Student: What surface does this minibinder cover on its target, a DUF6378 domain-containing protein?

The target sequence is MNILEQANDIVNKRSEEKERQYGPFSEGMRRAAQIASGMTGKDFCAEDMYAALVALKLSRHSYNYKEDNLLDACAYIGALDNYEKEKRDESNKG

The 85-residue starting design is NSDSKPEDIIRILLRLLKNGFSPPEVVAILLIILEDMSLEDLKKILSRFRRVMSEKGKDPDFSKIPEEDFEEIEELIEEKIKERE

Predicted starting complex, target first:
Amino acid sequence: MNILEQANDIVNKRSEEKERQYGPFSEGMRRAAQIASGMTGKDFCAEDMYAALVALKLSRHSYNYKEDNLLDACAYIGALDNYEKEKRDESNKG
Amino acid sequence: NSDSKPEDIIRILLRLLKNGFSPPEVVAILLIILEDMSLEDLKKILSRFRRVMSEKGKDPDFSKIPEEDFEEIEELIEEKIKERE
Repeated sequence: MNILEQANDIVNKRSEEKERQYGPFSEGMRRAAQIASGMTGKDFCAEDMYAALVALKLSRHSYNYKEDNLLDACAYIGALDNYEKEKRDESNKG
Repeated sequence: NSDSKPEDIIRILLRLLKNGFSPPEVVAILLIILEDMSLEDLKKILSRFRRVMSEKGKDPDFSKIPEEDFEEIEELIEEKIKERE
């Protein structure tokens, strides 16, 4: 199974246990953005949190190959795309 | 008060973990917060975090958290230190 199929499984098919334990991932990212904004005095949004996680995984990969870093980056990108589509669909009634 | 900033960061980090925030949430917050911290402050944070890790079995709030979650946070702090060295 290639890395893109594995990431799809993580994001879209195997998220049940994590959502049960921690709640929906996007709610966590919104909450993380609020906390980071409060601590720094800056204005971060959920998308910034997803981007930070993607950047971390790519940075780690650039100096030490581990299959999990690329897989995690793909999963965070997929989760970000789901989040942005969900927001667009909610604002688009036509 | 610059001397209290690493202490405040560690205190907040530990409360997030105790309150069930997921590792990705904590890591994302730390990525933002640690970005502008000095090498000296990062070393203080790492030292305190390692002490918590070594004693986590004695604290019921931390004993249920997987060791790999603590190791992920430790690795992040170590990476930020390496970036400054």

Tutor: It covers a mostly helical surface, with a hydrophobic patch including Phe25, Ala32, Ile35, Met39, Met49, Leu53 and Leu56, bordered by positively charged Arg31, Lys42 and Arg60. The binder lays helix 2 across the patch, while helix 4 reaches target Arg60. The structures are predictions, and every binding outcome is inferred from them rather than measured. Each trial is compared with the parent, the best design so far.

Student: What does I12T/R48V do in the first trial?

Tutor: It is predicted to boost binding and becomes the parent. Binder Thr12 rests against target Met39, as isoleucine does, and position 48 has no lasting target contact either way. Elsewhere, binder Leu16 picks up target Ile35 and binder Glu25 picks up target Met29. The interface may settle differently, but neither mutation can be credited alone.

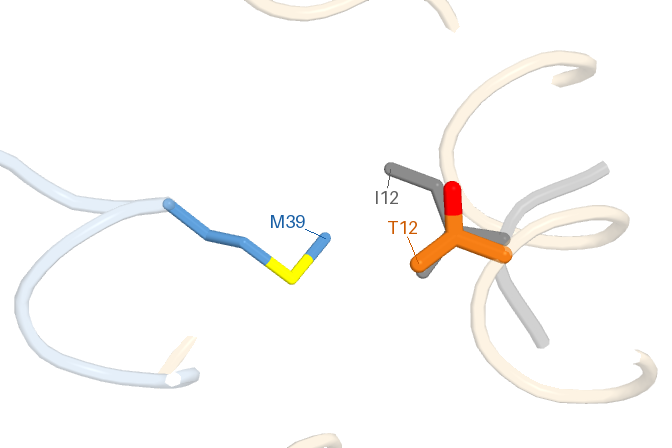
I12T beside target Met39, with the old side chain in gray, the new one in orange and the target in blue. In every panel, a dashed line is a polar contact in that particular model; the description keeps to bonds found in a majority of the models.

Student: What about E25D/E72R?

Tutor: This is expected to be a much weaker binder, with no reliable pose. In the parent, Glu25 lies against target Gly28 and Met29 and forms a salt bridge with Arg31. Aspartate keeps the charge but may be too short, while binder Arg72 could repel target Arg60.

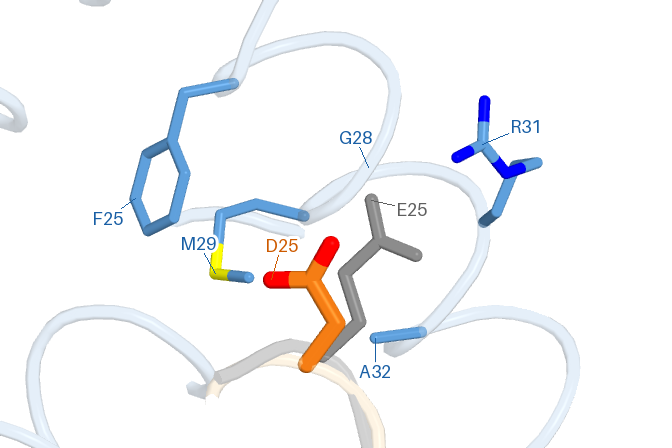
E25D laid onto the parent's pose, near target Gly28, Met29 and Arg31.

Student: How does G20F/S22W/E25W/I29F fare?

Tutor: It is predicted to diminish binding. Binder Trp22 and Trp25 spread over target Tyr22 and Phe25, binder Phe29 leaves target Ala32 for Ala36 and Met39, and binder position 20 stays peripheral. However, the salt bridge to target Arg31 disappears, as do binder Phe21's contacts with target Arg31 and Ile35. The added aromatic surface apparently fails to repay those losses.

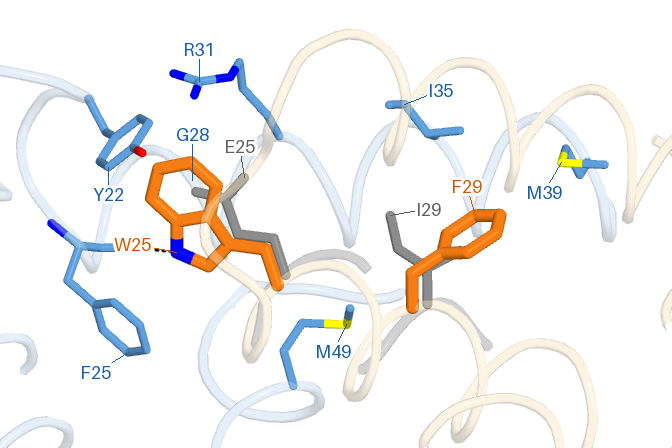
E25W and I29F among target Tyr22, Phe25, Arg31, Ile35 and Met39.

Student: And L76T/K82R?

Tutor: The pair is predicted to stabilize the complex and is carried forward. Binder Leu76 sits against target Leu56, whereas Thr76 only grazes it. Binder Arg82 brushes target Tyr63, and binder Glu83 gains a hydrogen bond to target Ser59. A smaller residue at 76 may let helix 4 seat better, though its effect is not isolated.

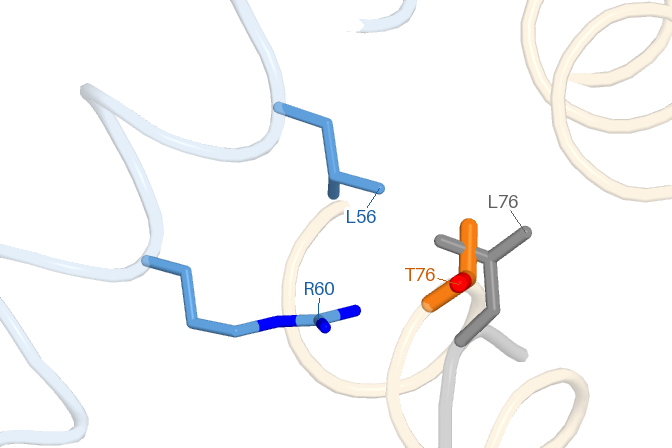
L76T beside target Leu56 and Arg60.

Student: What happens with I29L/L31K?

Tutor: It is predicted to be severely damaging, and no dependable pose emerges. The parent's Ile29 fits against target Ala32, Ile35 and Ala36, and its Leu31 against target Ala52 and Leu56. Lysine would bring a charge onto that nonpolar surface, a likely penalty, and leucine's different branching at 29 may add to it.

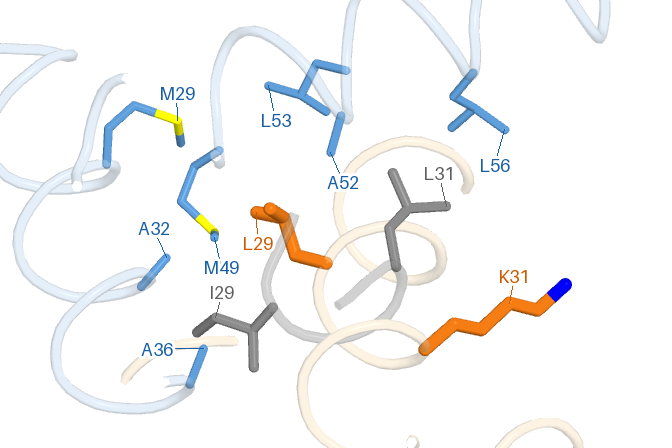
I29L and L31K with target Ala32, Ala36, Ala52 and Leu56.

Student: What comes of F21L/K44R/M53L/E79D?

Tutor: This variant is expected to be a stronger binder and becomes the parent. Binder Asp79 preserves the salt bridge to target Arg60 and adds contact with Leu56. Binder Leu21 keeps target Arg31 but gives up Ile35, while binder positions 44 and 53 make no persistent target contact. The shorter acid may fit more snugly, but any of these mutations could contribute.

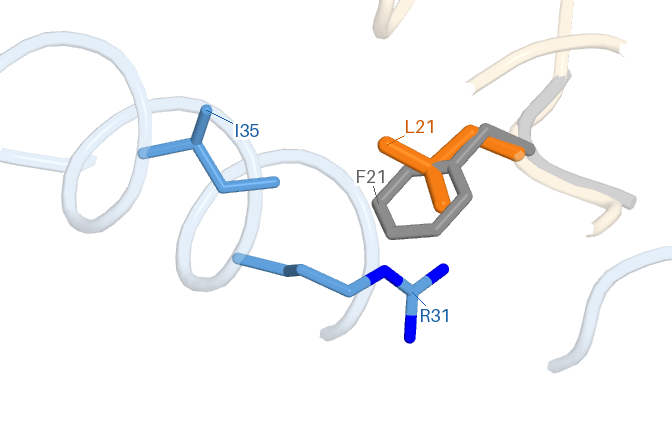
F21L beside target Arg31 and Ile35.

Student: How about I29Y/D36G/E72Q/D79T?

Tutor: It is predicted to destabilize the complex greatly. Removing these binder acids removes their salt bridges to target Lys42 and Arg60, although Thr79 hydrogen-bonds to the latter. Binder Tyr29 moves off target Ala32 toward Met39, and binder Glu25 and Glu75 lose their salt bridges too. Lost charge pairing and extra bulk are both plausible causes.

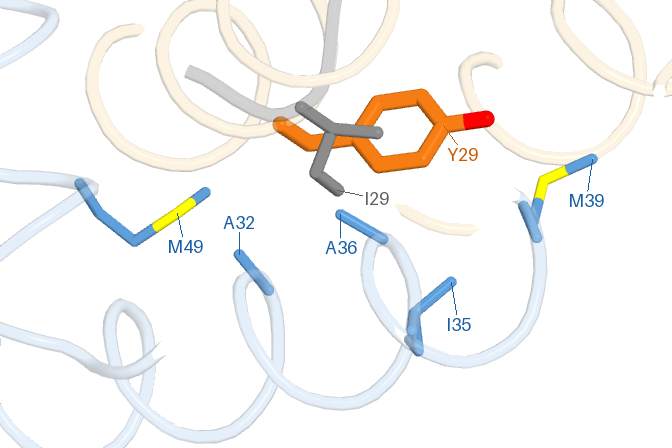
I29Y among target Ala32, Ile35, Ala36 and Met39.

Student: What is the outcome for S22K/L31T/E72R/E75A?

Tutor: A weaker binder is expected. Binder Thr31 retains target Ala52 but lacks leucine's reach to Leu53 and Leu56. Binder positions 72 and 75 no longer pair with target Arg60, and binder Lys22 only skims target Tyr22. Both hydrophobic coverage and charge attraction appear to suffer.

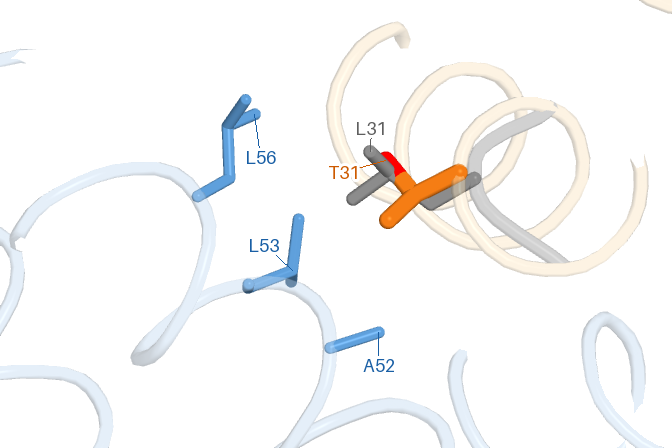
L31T facing target Ala52, Leu53 and Leu56.

Student: And the trial with S22I/E25Y?

Tutor: It is predicted to diminish binding sharply. Binder Tyr25 lies against target Tyr22, Phe25 and Met29 instead of pairing with Arg31, and binder position 22 switches from target Tyr22 to Arg31. The whole pose shifts, taking binder Pro24 off target Phe25 and binder Val27 off target Leu53. Glutamate at 25 may help keep helix 2 in register.

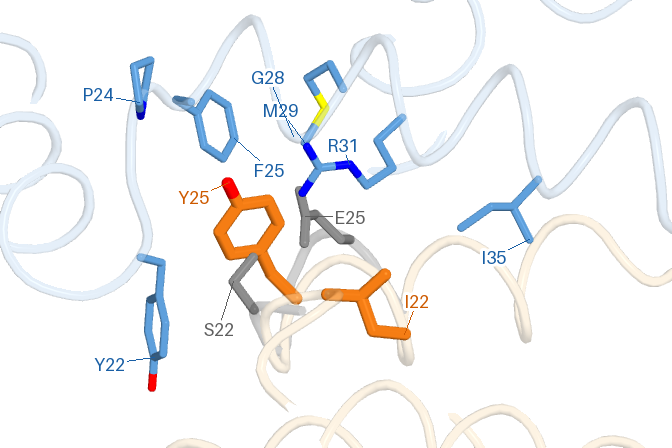
E25Y and S22I near target Tyr22, Phe25, Met29 and Arg31.

Student: What does L16W/P24F do?

Tutor: The combination is predicted to be damaging. Binder Trp16 adds target Met39 to its Ile35 contact, and binder Phe24 adds target Tyr76 to Phe25. Meanwhile, binder Thr12 loses target Met39 and binder Ile29 loses target Ala36. The rings may disturb neighboring packing, and proline may better suit the start of helix 2.

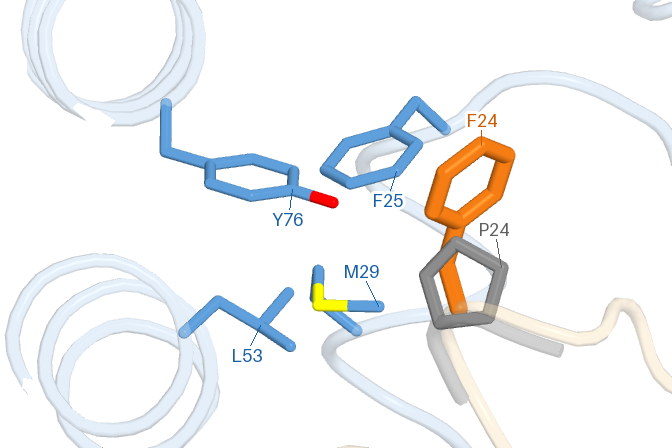
P24F with target Phe25, Met29, Leu53 and Tyr76.

Student: How does E75Q/T76W compare with the parent?

Tutor: It is expected to be a far weaker binder. Binder Trp76 presses against target Leu56, but neutral Gln75 cannot keep the binder's salt bridge to target Arg60. Binder Glu72 also loses that pairing, Asp79 leaves target Leu56, and binder Glu83 loses its hydrogen bond to target Ser59. Together with L76T, this suggests that bulk at 76 hinders helix 4's polar contacts.

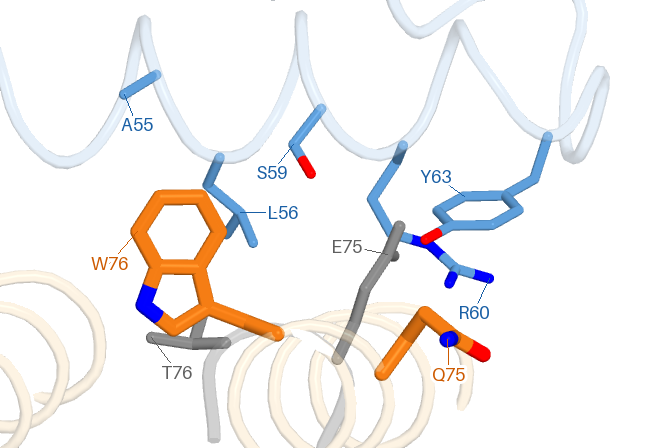
T76W and E75Q near target Leu56, Ser59 and Arg60, with the old binder laid onto the new pose.

Student: What about S22G/E25V/I29Y/I33V?

Tutor: These mutations are predicted to destabilize the complex substantially. Binder Val25 contacts target Phe25, Gly28 and Met29 but offers Arg31 no charge. Binder Tyr29 abandons target Ala32 and Ile35, reaching Met39, while binder Val33 moves from that methionine to target Ala36 and Thr40. The ring seems to displace its neighbor.

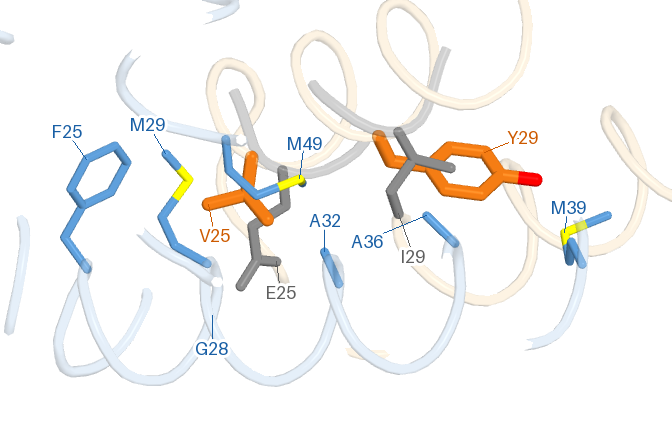
E25V and I29Y among target Phe25, Gly28, Ala32, Ala36 and Met39.

Student: And E25D/I29Y/L31I/E72W?

Tutor: This set is predicted to be very damaging. There is no trustworthy pose from which to read new contacts. The mutations alter the parent's partners for target Arg31 and Arg60 along with its packing around Ala32 and Leu56, so blame cannot be apportioned.

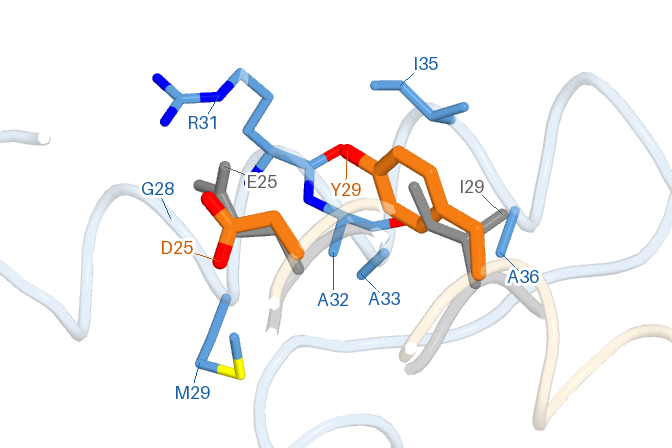
E25D and I29Y laid onto the parent's pose, near target Arg31, Ala32, Ile35 and Ala36.

Student: What happens with I29F/R82M?

Tutor: A much weaker binder is expected. Binder Phe29 again trades target Ala32 for Met39, and binder Glu25 loses its salt bridge to target Arg31. Binder Met82 also lacks arginine's contact with target Tyr63. Wherever a pose is available, an aromatic residue at 29 misses target Ala32, suggesting that this spot cannot accommodate a ring.

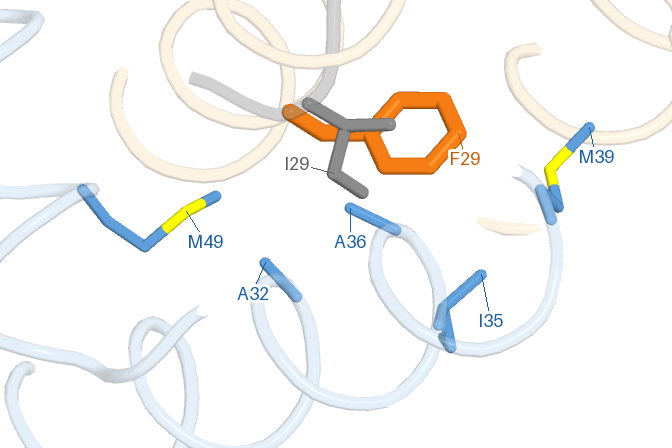
I29F beside target Ala32, Ile35, Ala36 and Met39.

Student: How does L16F/E25A/L31I/R82M turn out?

Tutor: It is predicted to diminish binding. Binder Phe16, Ile31 and Met82 keep their predecessors' partners, while Ala25 still touches target Gly28 but cannot pair with Arg31. That missing salt bridge is a reasonable suspect, although binder Thr12 and Ile29 also lose target Met39 and Ala36, respectively.

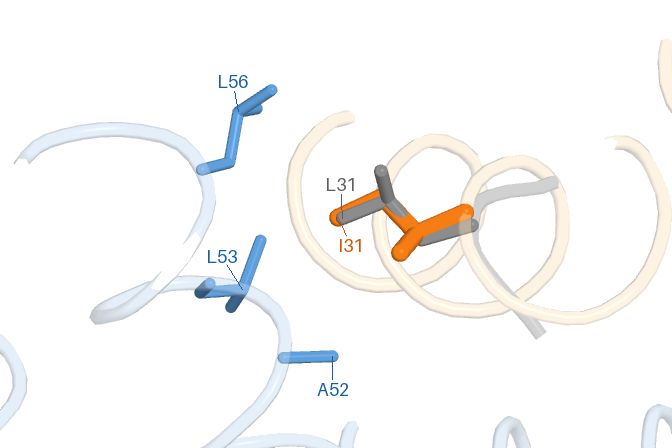
L31I facing target Ala52, Leu53 and Leu56.

Student: What about P24L/V27F/I33L/D36E?

Tutor: It is predicted to destabilize the complex severely. Binder Val27 nestles against target Leu53, whereas Phe27 finds no stable partner, perhaps because it is too large. Binder Leu24 holds target Phe25 and adds Tyr76, binder Leu33 keeps target Met39, and binder Glu36 still pairs with target Lys42. These contacts only partly explain so large a change.

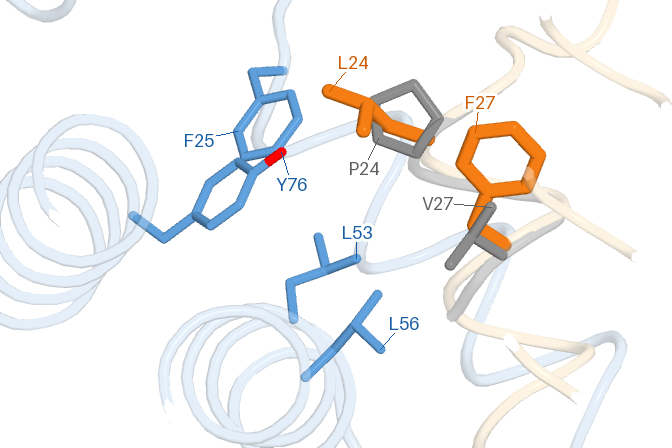
P24L and V27F with target Phe25, Leu53, Leu56 and Tyr76.

Student: What does I29A/L31V do?

Tutor: It is predicted to diminish binding greatly. Binder Ala29 reaches only target Ala32, giving up Ile35 and Ala36, and binder Val31 falls short of target Leu53. Binder Glu25 also loses its pairing with target Arg31. The smaller side chains probably leave the hydrophobic center underfilled.

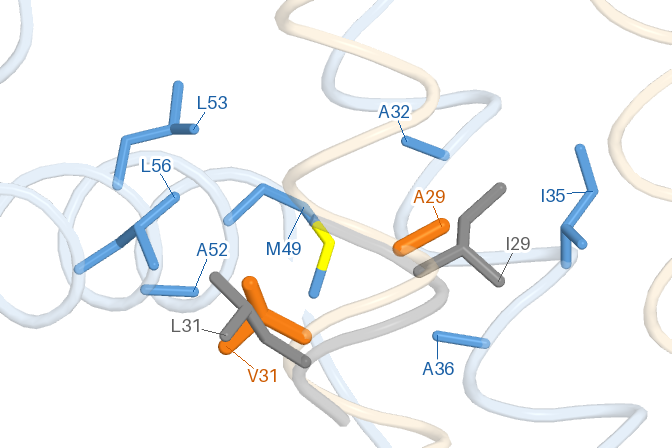
I29A and L31V among target Ala32, Ile35, Ala36, Ala52, Leu53 and Leu56.

Student: And I33T/E72S/D79E/R82Q?

Tutor: This variant is expected to be a far weaker binder. Binder Ser72 loses the salt bridge to target Arg60, and binder Glu79 keeps its own but leaves target Leu56. Binder Thr33 and Gln82 still meet target Met39 and Tyr63, respectively, though polar threonine may suit methionine less well than isoleucine does. Several modest losses may be adding up.

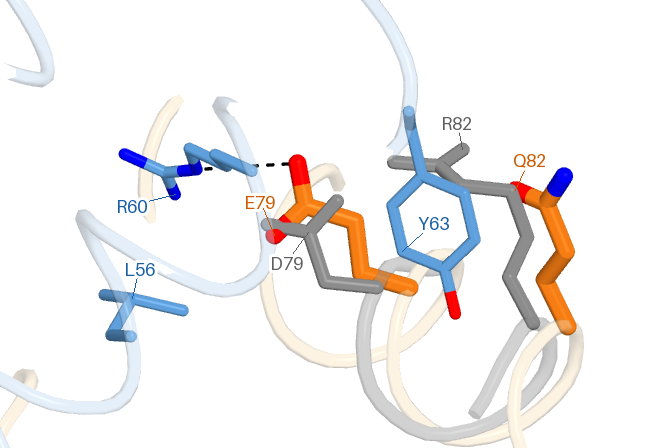
D79E and R82Q near target Leu56, Arg60 and Tyr63.

Student: Which design is best overall?

Tutor: The one from the sixth trial, carrying I12T/F21L/K44R/R48V/M53L/L76T/E79D/K82R. It is expected to be a much stronger binder than the starting design, and its interface is predicted with confidence.

Its sequence is NSDSKPEDIIRTLLRLLKNGLSPPEVVAILLIILEDMSLEDLKRILSVFRRVLSEKGKDPDFSKIPEEDFEEIEETIEDKIRERE

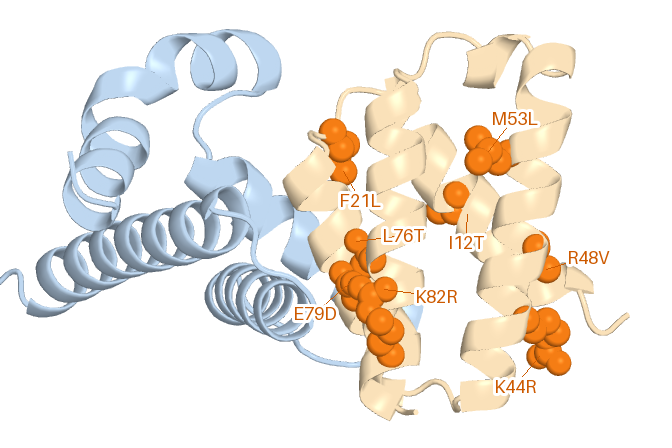
The final complex, with the target in pale blue, the binder in pale orange and side chains that differ from the start as orange spheres.

Student: What does this target want from a binder?

Tutor: The predictions favor compact nonpolar side chains along helix 2. Binder Pro24 meets target Phe25, and binder Ile29 fits target Ala32, Ile35 and Ala36. Binder Val27, Ala28 and Leu31 cover the area around target Leu53, while binder Ile32 and Ile33 extend to target Phe44, Met49 and Met39.

Around that center, they favor acids facing the target's positive charges: binder Glu25 for target Arg31, binder Asp36 for target Lys42, and binder Glu72, Glu75 and Asp79 for target Arg60. A small residue at binder position 76 appears to suit helix 4, where Arg82 and Glu83 reach target Tyr63 and Ser59.

Because the mutations come in groups, individual preferences remain inferences. Within that limit, the predictions argue against rings at binder positions 25, 27, 29 and 76, smaller or polar residues at 29 and 31, shortening Glu25, and neutralizing or reversing the acids at the rim.